# Mutations in a minibinder against a Streptomyces acyl carrier protein

The target was an acyl carrier protein from Streptomyces.

Target sequence: MAVDPAVMADRPDAKFDEWGLDSLGLLGIVGELENRHGRSLPAGADQCKSPREFLDLVNDALTAGT

Starting binder sequence: SDDDDDDDDDERRRLKRIIRSIMGDTISSIFDKAEREVRRELPPGASPSEILNAIIIAALAAMIELEEPLKAIVEAELS

Backbone model:
């Protein structure tokens, strides 16, 4: 079942496992972000439990030192 | 000590490599689609961070449909 991004955006603290997304799916997203930005994300990026945690981690990693 | 920590890091790097090898083009297409949709929907004044966050949310939502096929492929590769 497709998830509407707007629904996920409205529930930033909902857990990924409630959506059916686990660490393998997150690791795929991590790899693509690293590839597009030319930077490594922290080792725990695929263990974030919610969209808010993941967005905070990614923004910190990609905007730190720029 | 050494064994547990080293194994976790190696496994994550191996998994990342497998996923990129097998589904990297699919995931890249998800991001391209997400960017097009986000730029169409966000207000003209959106900051780079707002755009990135919206793209990531859209990509996360799209990845949910791929979780089962991704898990199956990774399990097959590790067996």
């Amino acid at each position: 079942m497709a998830v509407d991004p707007a629904v996920m955006a409205d529930r930033p603290d909902a857990k990924f496992d409630e959506w059916g997304l686990d660490s393998l799916g997150l690791l795929g997203i991590v790899g693509e972000l690293e590839n597009r930005h030319g930077r490594s994300l922290p080792a725990g990026a695929d263990q974030c439990k919610s969209p808010r945690e993941f967005l905070d981690l990614v923004n910190d990693a990609l905007t730190a030192g720029t | 000590s050494d064994d547990d920590d080293d194994d976790d890091d190696d496994e994550r790097r191996r998994l990342k490599r497998i996923i990129r090898s097998i589904m990297g083009d699919t995931i890249s297409s998800i991001f391209d689609k997400a960017e097009r949709e986000v730029r169409r929907e966000l207000p003209p004044g959106a900051s780079p961070s707002e755009i990135l966050n919206a793209i990531i949310i859209a990509a996360l939502a799209a990845m949910i449909e791929l979780e089962e096929p991704l898990k199956a492929i990774v399990e097959a590769e590790l067996s």

Every structure and binding effect described here is a computed prediction, not a measurement.

## 1. L60M

L60M probably left the binder holding the target about as tightly as the starting design did. Leu60, in the binder's second helix, lay against the target's Met8, Phe16 and Leu21. Methionine kept those partners and also reached Ile29, Pro51 and Phe54. This hydrophobic pocket seemed to accept either side chain without rewarding the extra reach, and leucine stayed.

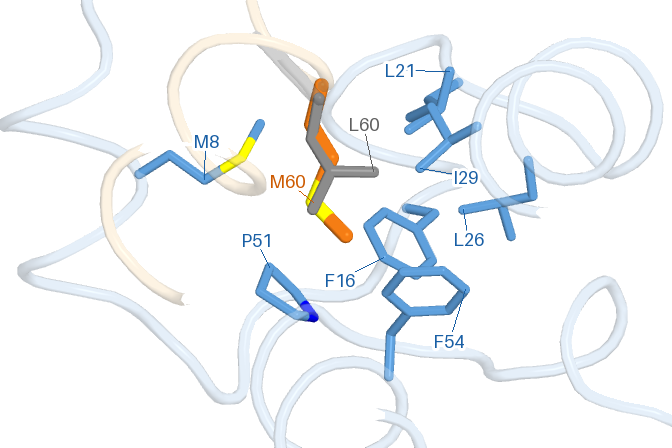
L60M beside the target's Met8, Phe16, Leu21 and Phe54, with the old side chain gray, the new one orange and target residues blue. Dashes in these pictures mark polar contacts in a single prediction; a bond that most other predictions lack is treated as absent in the text.

## 2. I19Y + M63K

Computation placed I19Y + M63K far below the running best. In the first helix, tyrosine kept Ile19's contact with the target's Leu24 but traded Leu27 for Gly28. In the second, lysine retained Met63's contacts with the target's Gly25 and Ile29 but lost Leu21, while the binder's Glu67 lost its backbone hydrogen bonds to the target. A charge on this nonpolar surface was plausibly costly, though the bulky tyrosine may have contributed.

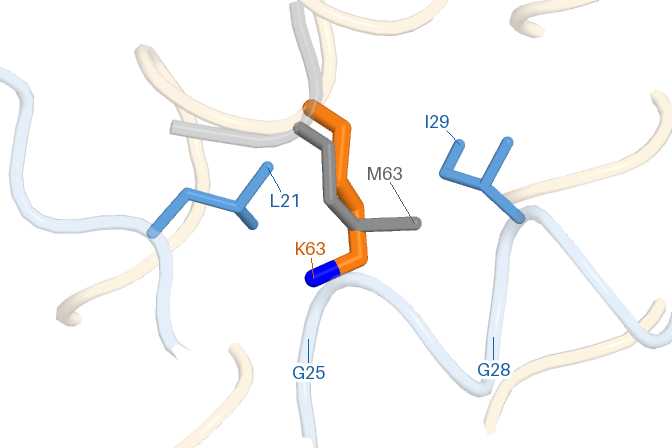
M63K near the target's Leu21, Gly25 and Ile29.

## 3. S28D

S28D was predicted to be binding-neutral. Ser28, in the first helix, hydrogen-bonded to the target's Glu32 and Arg36. Aspartate kept a backbone hydrogen bond with Arg36 and formed a salt bridge to it, but brought a negative charge close to Glu32. Attraction and repulsion may have cancelled, and serine was retained.

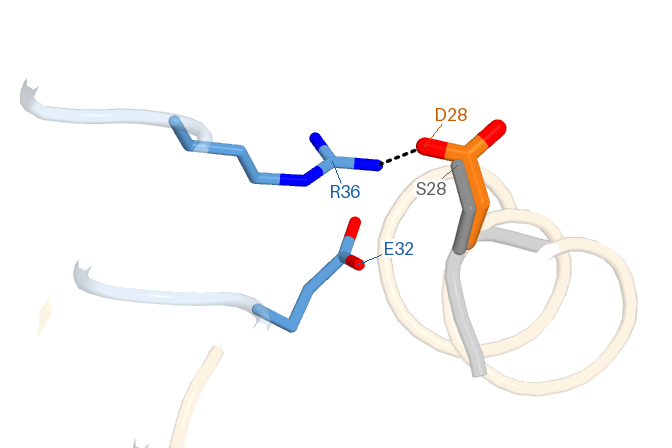
S28D with the target's Glu32 and Arg36.

## 4. I56L

With I56L installed, the model gave an equivalent binder. Ile56, in the second helix, nestled among the target's Leu33, Phe54, Leu55 and Val58. Leucine lost Phe54, which the binder's Leu60 picked up, so hydrophobic coverage appeared largely preserved. The mutation was not adopted.

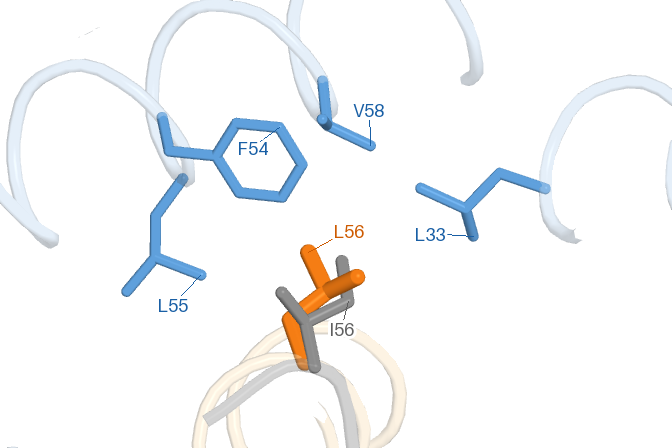
I56L among the target's Leu33, Phe54, Leu55 and Val58.

## 5. R12Q + M63E

The computed effect of R12Q + M63E on binding was unfavorable. Arg12, in the first helix, formed a salt bridge with the target's Asp46, which neutral glutamine only grazed. Glutamate kept all of Met63's neighbors but set a carboxylate against the target's nonpolar Leu21 and Ile29. Either the missing ion pair or the poorly solvated charge could have been responsible.

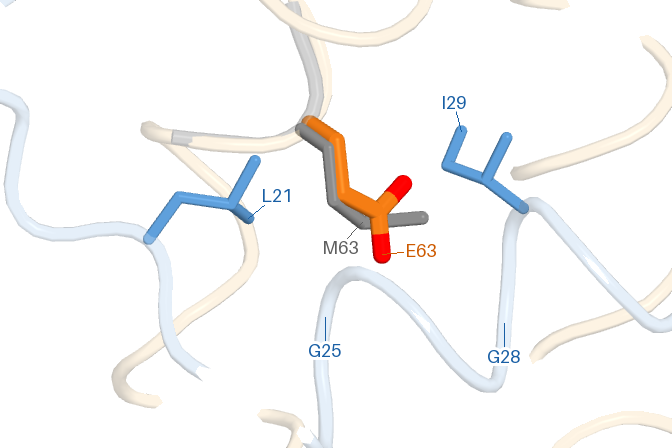
M63E against the target's Leu21, Gly25 and Ile29.

## 6. D32L + M63S

D32L + M63S was predicted to disfavor complex formation. Leucine removed the salt bridge from Asp32, in the first helix, to the target's Arg36, and the binder's Ser28 lost its hydrogen bonds to the same arginine. Serine at position 63 scarcely reached the target's Leu21 and Ile29. Polar and hydrophobic contacts were thus lost together, and their costs could not be separated.

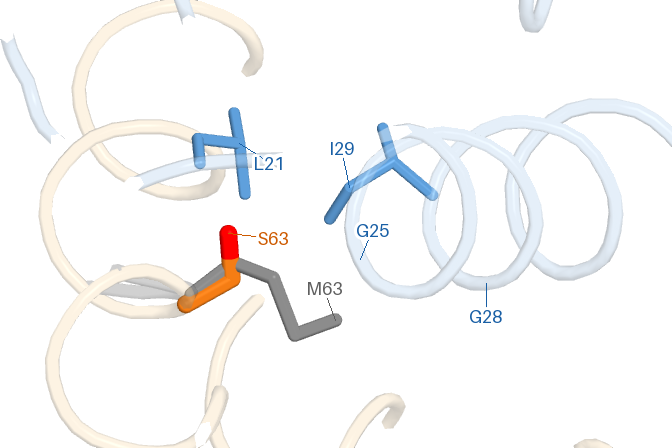
M63S facing the target's Leu21 and Ile29.

## 7. E67Q

E67Q probably left the strength of binding unchanged. Glu67, in the second helix, hydrogen-bonded to the backbone of the target's Asp22 and Gly25, but its charge sat near the carboxylate of Asp22, a loop residue. Glutamine kept the backbone bonds and replaced the repulsion with a hydrogen bond, yet no longer rested on the target's Leu21. Neutralizing the charge was apparently not enough, and glutamate stayed.

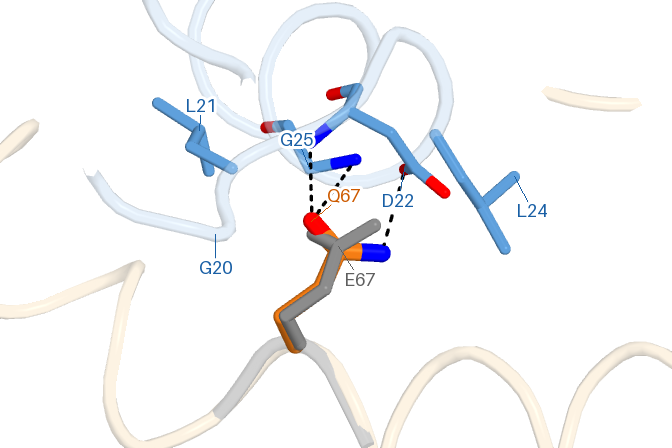
E67Q beside the target's Leu21, Asp22 and Gly25.

## 8. E67D

The calculation put E67D level with the running best. The shorter aspartate kept the hydrogen bond to the backbone of the target's Asp22, along with the charge repulsion, and lost Leu21 and Gly25. Shortening alone brought no predicted gain, and the contacts did not explain why those losses cost so little.

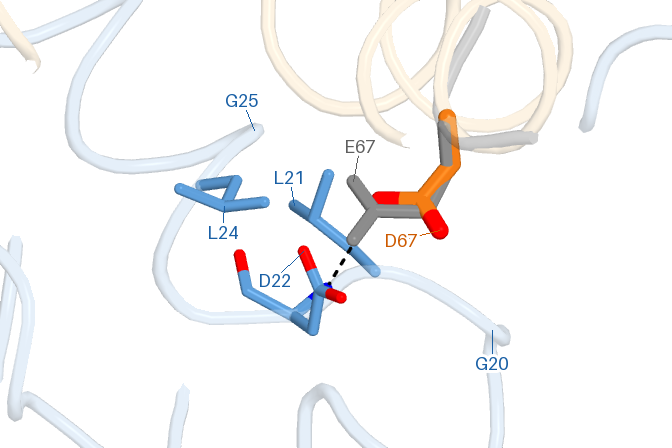
E67D near the target's Leu21, Asp22 and Gly25.

## 9. E67N

E67N was predicted to help binding. Asparagine kept glutamate's contact with the target's Leu21 and its backbone hydrogen bonds to Asp22 and Gly25, while exchanging the repulsion from Asp22 for a further hydrogen bond. Since neither glutamine nor aspartate had helped, the site seemed to prefer a side chain that was both neutral and short. This design became the running best.

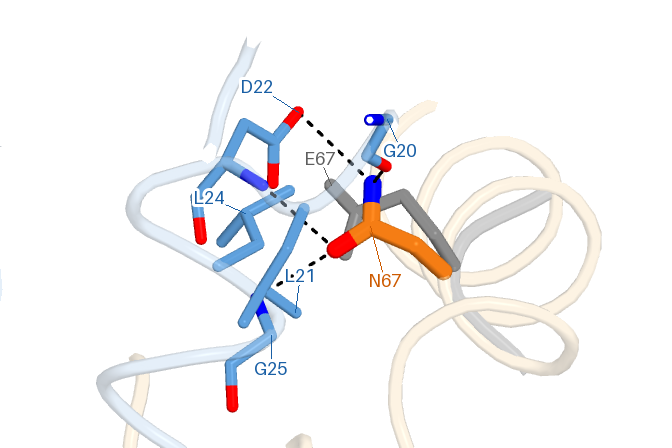
E67N with the target's Leu21, Asp22 and Gly25.

## 10. L60S + L70E

With L60S + L70E added, the model gave an inferior binder. Serine kept only Met8 from the target pocket that Leu60 had filled. Glutamate, farther along the second helix, gave up Leu70's contact with the target's Leu24, and the binder's Asn67 lost its hold on Leu21 and Asp22. Stripping nonpolar side chains from two hydrophobic sites probably outweighed the hydrogen bonds gained elsewhere.

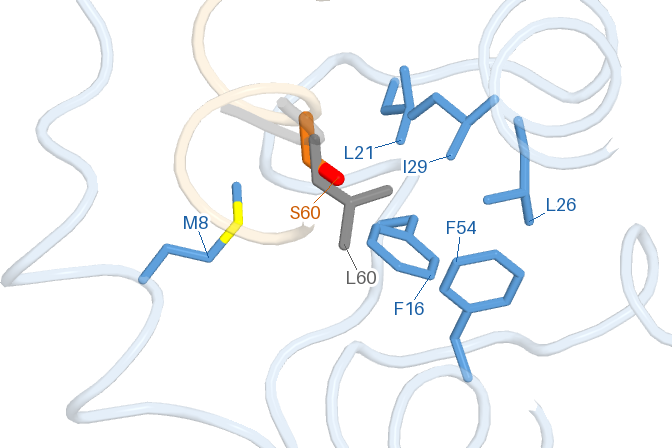
L60S in the pocket lined by the target's Met8, Phe16, Leu21 and Phe54.

## 11. L15V + I27D

The predicted effect of L15V + I27D was strongly unfavorable. Both positions lay in the first helix. Leu15 had covered the target's Leu24 and Leu27, whereas valine reached only Leu27. Ile27 had lain against the target's Gly28 and Glu32, whereas aspartate found no lasting partner. Glycine leaves a helix surface open to close nonpolar packing, and an acid would suit neither that surface nor Glu32, although the blame could not be assigned to one mutation.

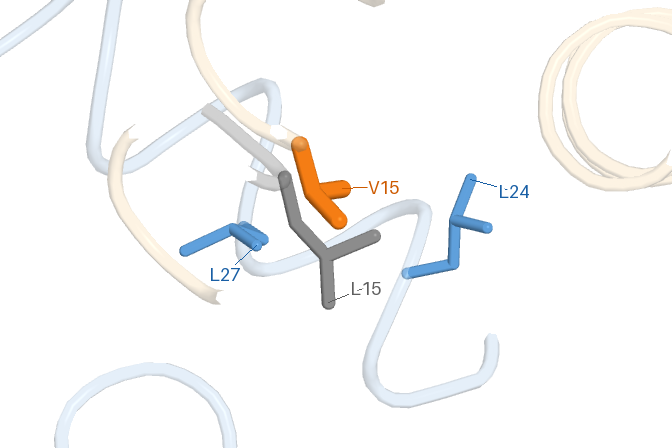
L15V beside the target's Leu24 and Leu27.

## 12. S49A + I56K

S49A + I56K likely left complex formation unaffected. Alanine removed Ser49's marginal contact, from the second helix, with the target's Asn59. Lysine lost Ile56's contacts with the target's Leu33 and Phe54, but lay along Leu55 and Val58 and hydrogen-bonded to Asn59. Its hydrocarbon stem may have stood in for isoleucine while its amine found a polar partner. Neither mutation was kept.

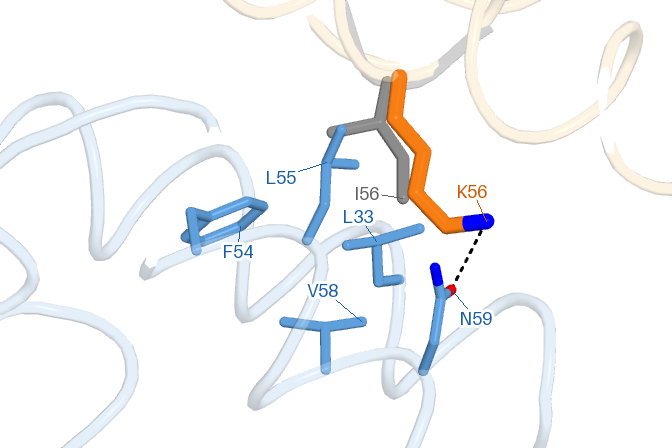
I56K near the target's Leu55, Val58 and Asn59.

## 13. I57Y + N67F

I57Y + N67F probably left the binder holding the target far less tightly. In the second helix, tyrosine kept Ile57's contacts with the target's Met8 and Leu55 and added Ala9 and Pro51, but lost Pro5. Phenylalanine lay against the target's Asp22, Leu24 and Gly25 with none of Asn67's hydrogen bonds, and the binder's Leu70 and Lys71 lost touch with Leu24. The rings may have crowded their neighbors while leaving polar groups on the target unpaired.

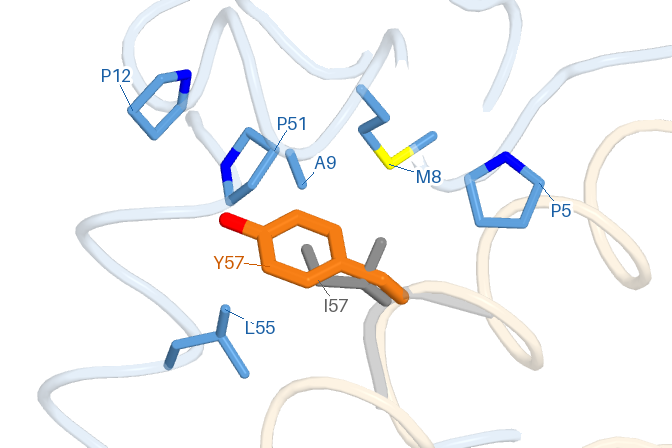
I57Y among the target's Pro5, Met8, Ala9, Pro51 and Leu55.

## 14. K16R + M63I

Computation placed K16R + M63I below the running best. Arginine, in the first helix, preserved Lys16's contact with the target's Leu27 and its salt bridge to Glu34. Isoleucine likewise kept Met63's partners, although the binder's Ile19 slipped from the target's Leu24 and Gly28. The mutated residues' own contacts did not explain the result; branched isoleucine may have fitted less well than flexible methionine.

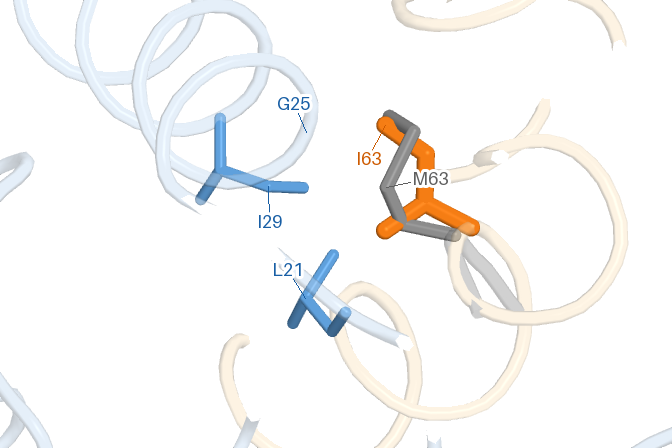
M63I against the target's Leu21, Gly25 and Ile29.

## 15. R12K + L15W

R12K + L15W was predicted to hinder binding. Lysine preserved Arg12's salt bridge to the target's Asp46 but lost its contact with Leu27. Tryptophan, despite its size, only brushed Leu27 and missed Leu24, both of which Leu15 had covered. The binder's Lys71 also lost its salt bridge to the target's Asp22, and Asn67 lost some hydrogen bonds, suggesting a disturbance beyond the mutated sites.

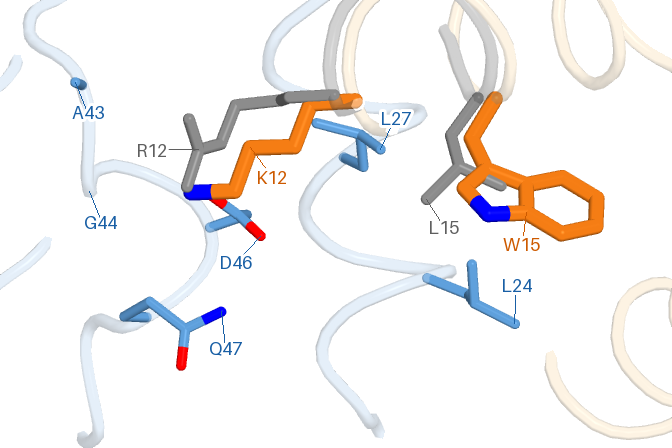
R12K + L15W near the target's Leu24, Leu27 and Asp46.

## 16. I22F + L70I

With I22F + L70I installed, the model gave a superior binder. Position 22, in the first helix, made no lasting contact with the target as either residue, and Ile70 rested on the target's Leu24 as Leu70 had. Elsewhere, the binder's Ile57 regained the target's Ala9, while Ile19 lost Leu24 and Gly28. These contacts did not account for the gain, which may have arisen from packing within the binder. Both mutations passed into the running best.

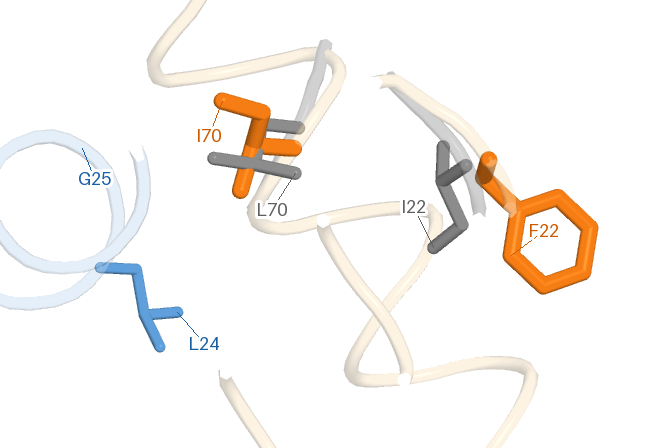
I22F + L70I, with the target's Leu24 and Gly25.

## 17. L52T + N67Q

The computed effect of L52T + N67Q was unfavorable. Threonine, in the second helix, lost Leu52's faint contacts with the target's Leu33, His37 and Leu62. Glutamine still touched the target's Leu21 and bonded to the backbone of Asp22, but traded Asn67's hydrogen bonds with Gly25 and the Asp22 side chain for one to the Gly20 backbone. This agreed with the earlier preference for the shorter amide, though L52T may have shared the cost.

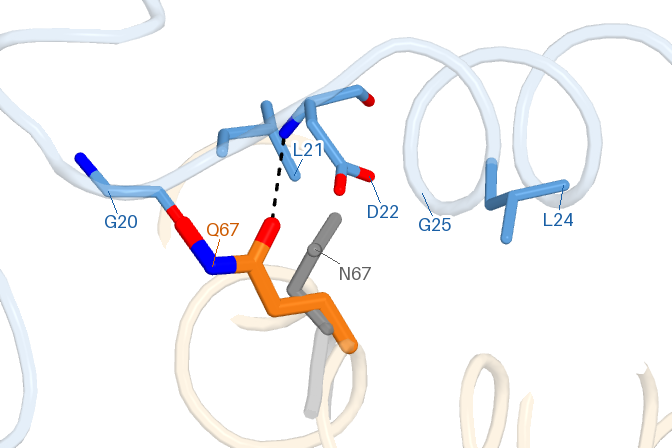
N67Q beside the target's Gly20, Leu21, Asp22 and Gly25.

## What the target wants from a binder

The best design overall was design 16, which carried I22F + E67N + L70I and was predicted to bind better than the starting design.

Final binder sequence: SDDDDDDDDDERRRLKRIIRSFMGDTISSIFDKAEREVRRELPPGASPSEILNAIIIAALAAMIELNEPIKAIVEAELS

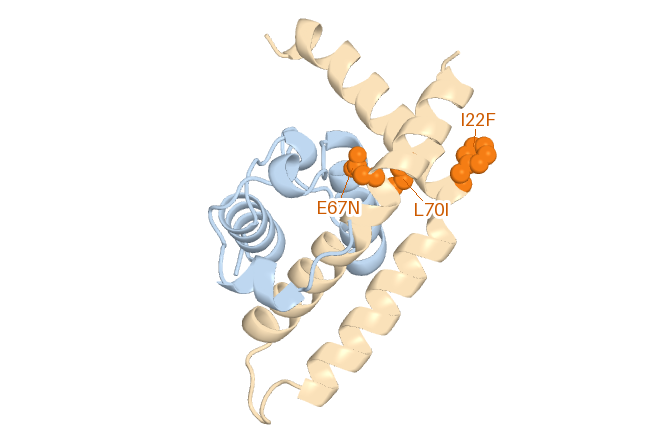
The whole final complex, with the target pale blue, the binder pale orange and the side chains that differ from the start shown as orange spheres.

The predictions favored a broad hydrophobic face built from two binder helices. In the first, Leu15 and Ile19 covered the target's Leu27, Ile27 lay over Gly28, and Phe31 met Ile29 and Leu33. In the second, Ile56, Ile57, Leu60, Met63 and Ile64 covered the target's surface around Met8, Phe16, Trp19, Leu21 and Leu55, while Ile70 and Val74 met Leu24. Medium-sized nonpolar side chains suited most of these sites. Position 60 tolerated methionine, and position 56 tolerated leucine or, alongside S49A, lysine. Every design that replaced Met63 fared worse, though each carried a second mutation.

Around this face, the predictions favored keeping complementary charges: the binder's Arg12, Lys16, Asp32 and Lys71 paired with the target's Asp46, Glu34, Arg36 and Asp22, respectively. The clearest single preference was for asparagine at binder position 67, a short, neutral amide that hydrogen-bonded to the target's Asp22 and Gly25.

The predictions argued against small or charged residues at binder positions 27, 60, 63 and 70, against shrinking Leu15, and against aromatic rings at 15, 19, 57 and 67. All of these cautions came from paired mutations, so they were less certain than the preference at position 67.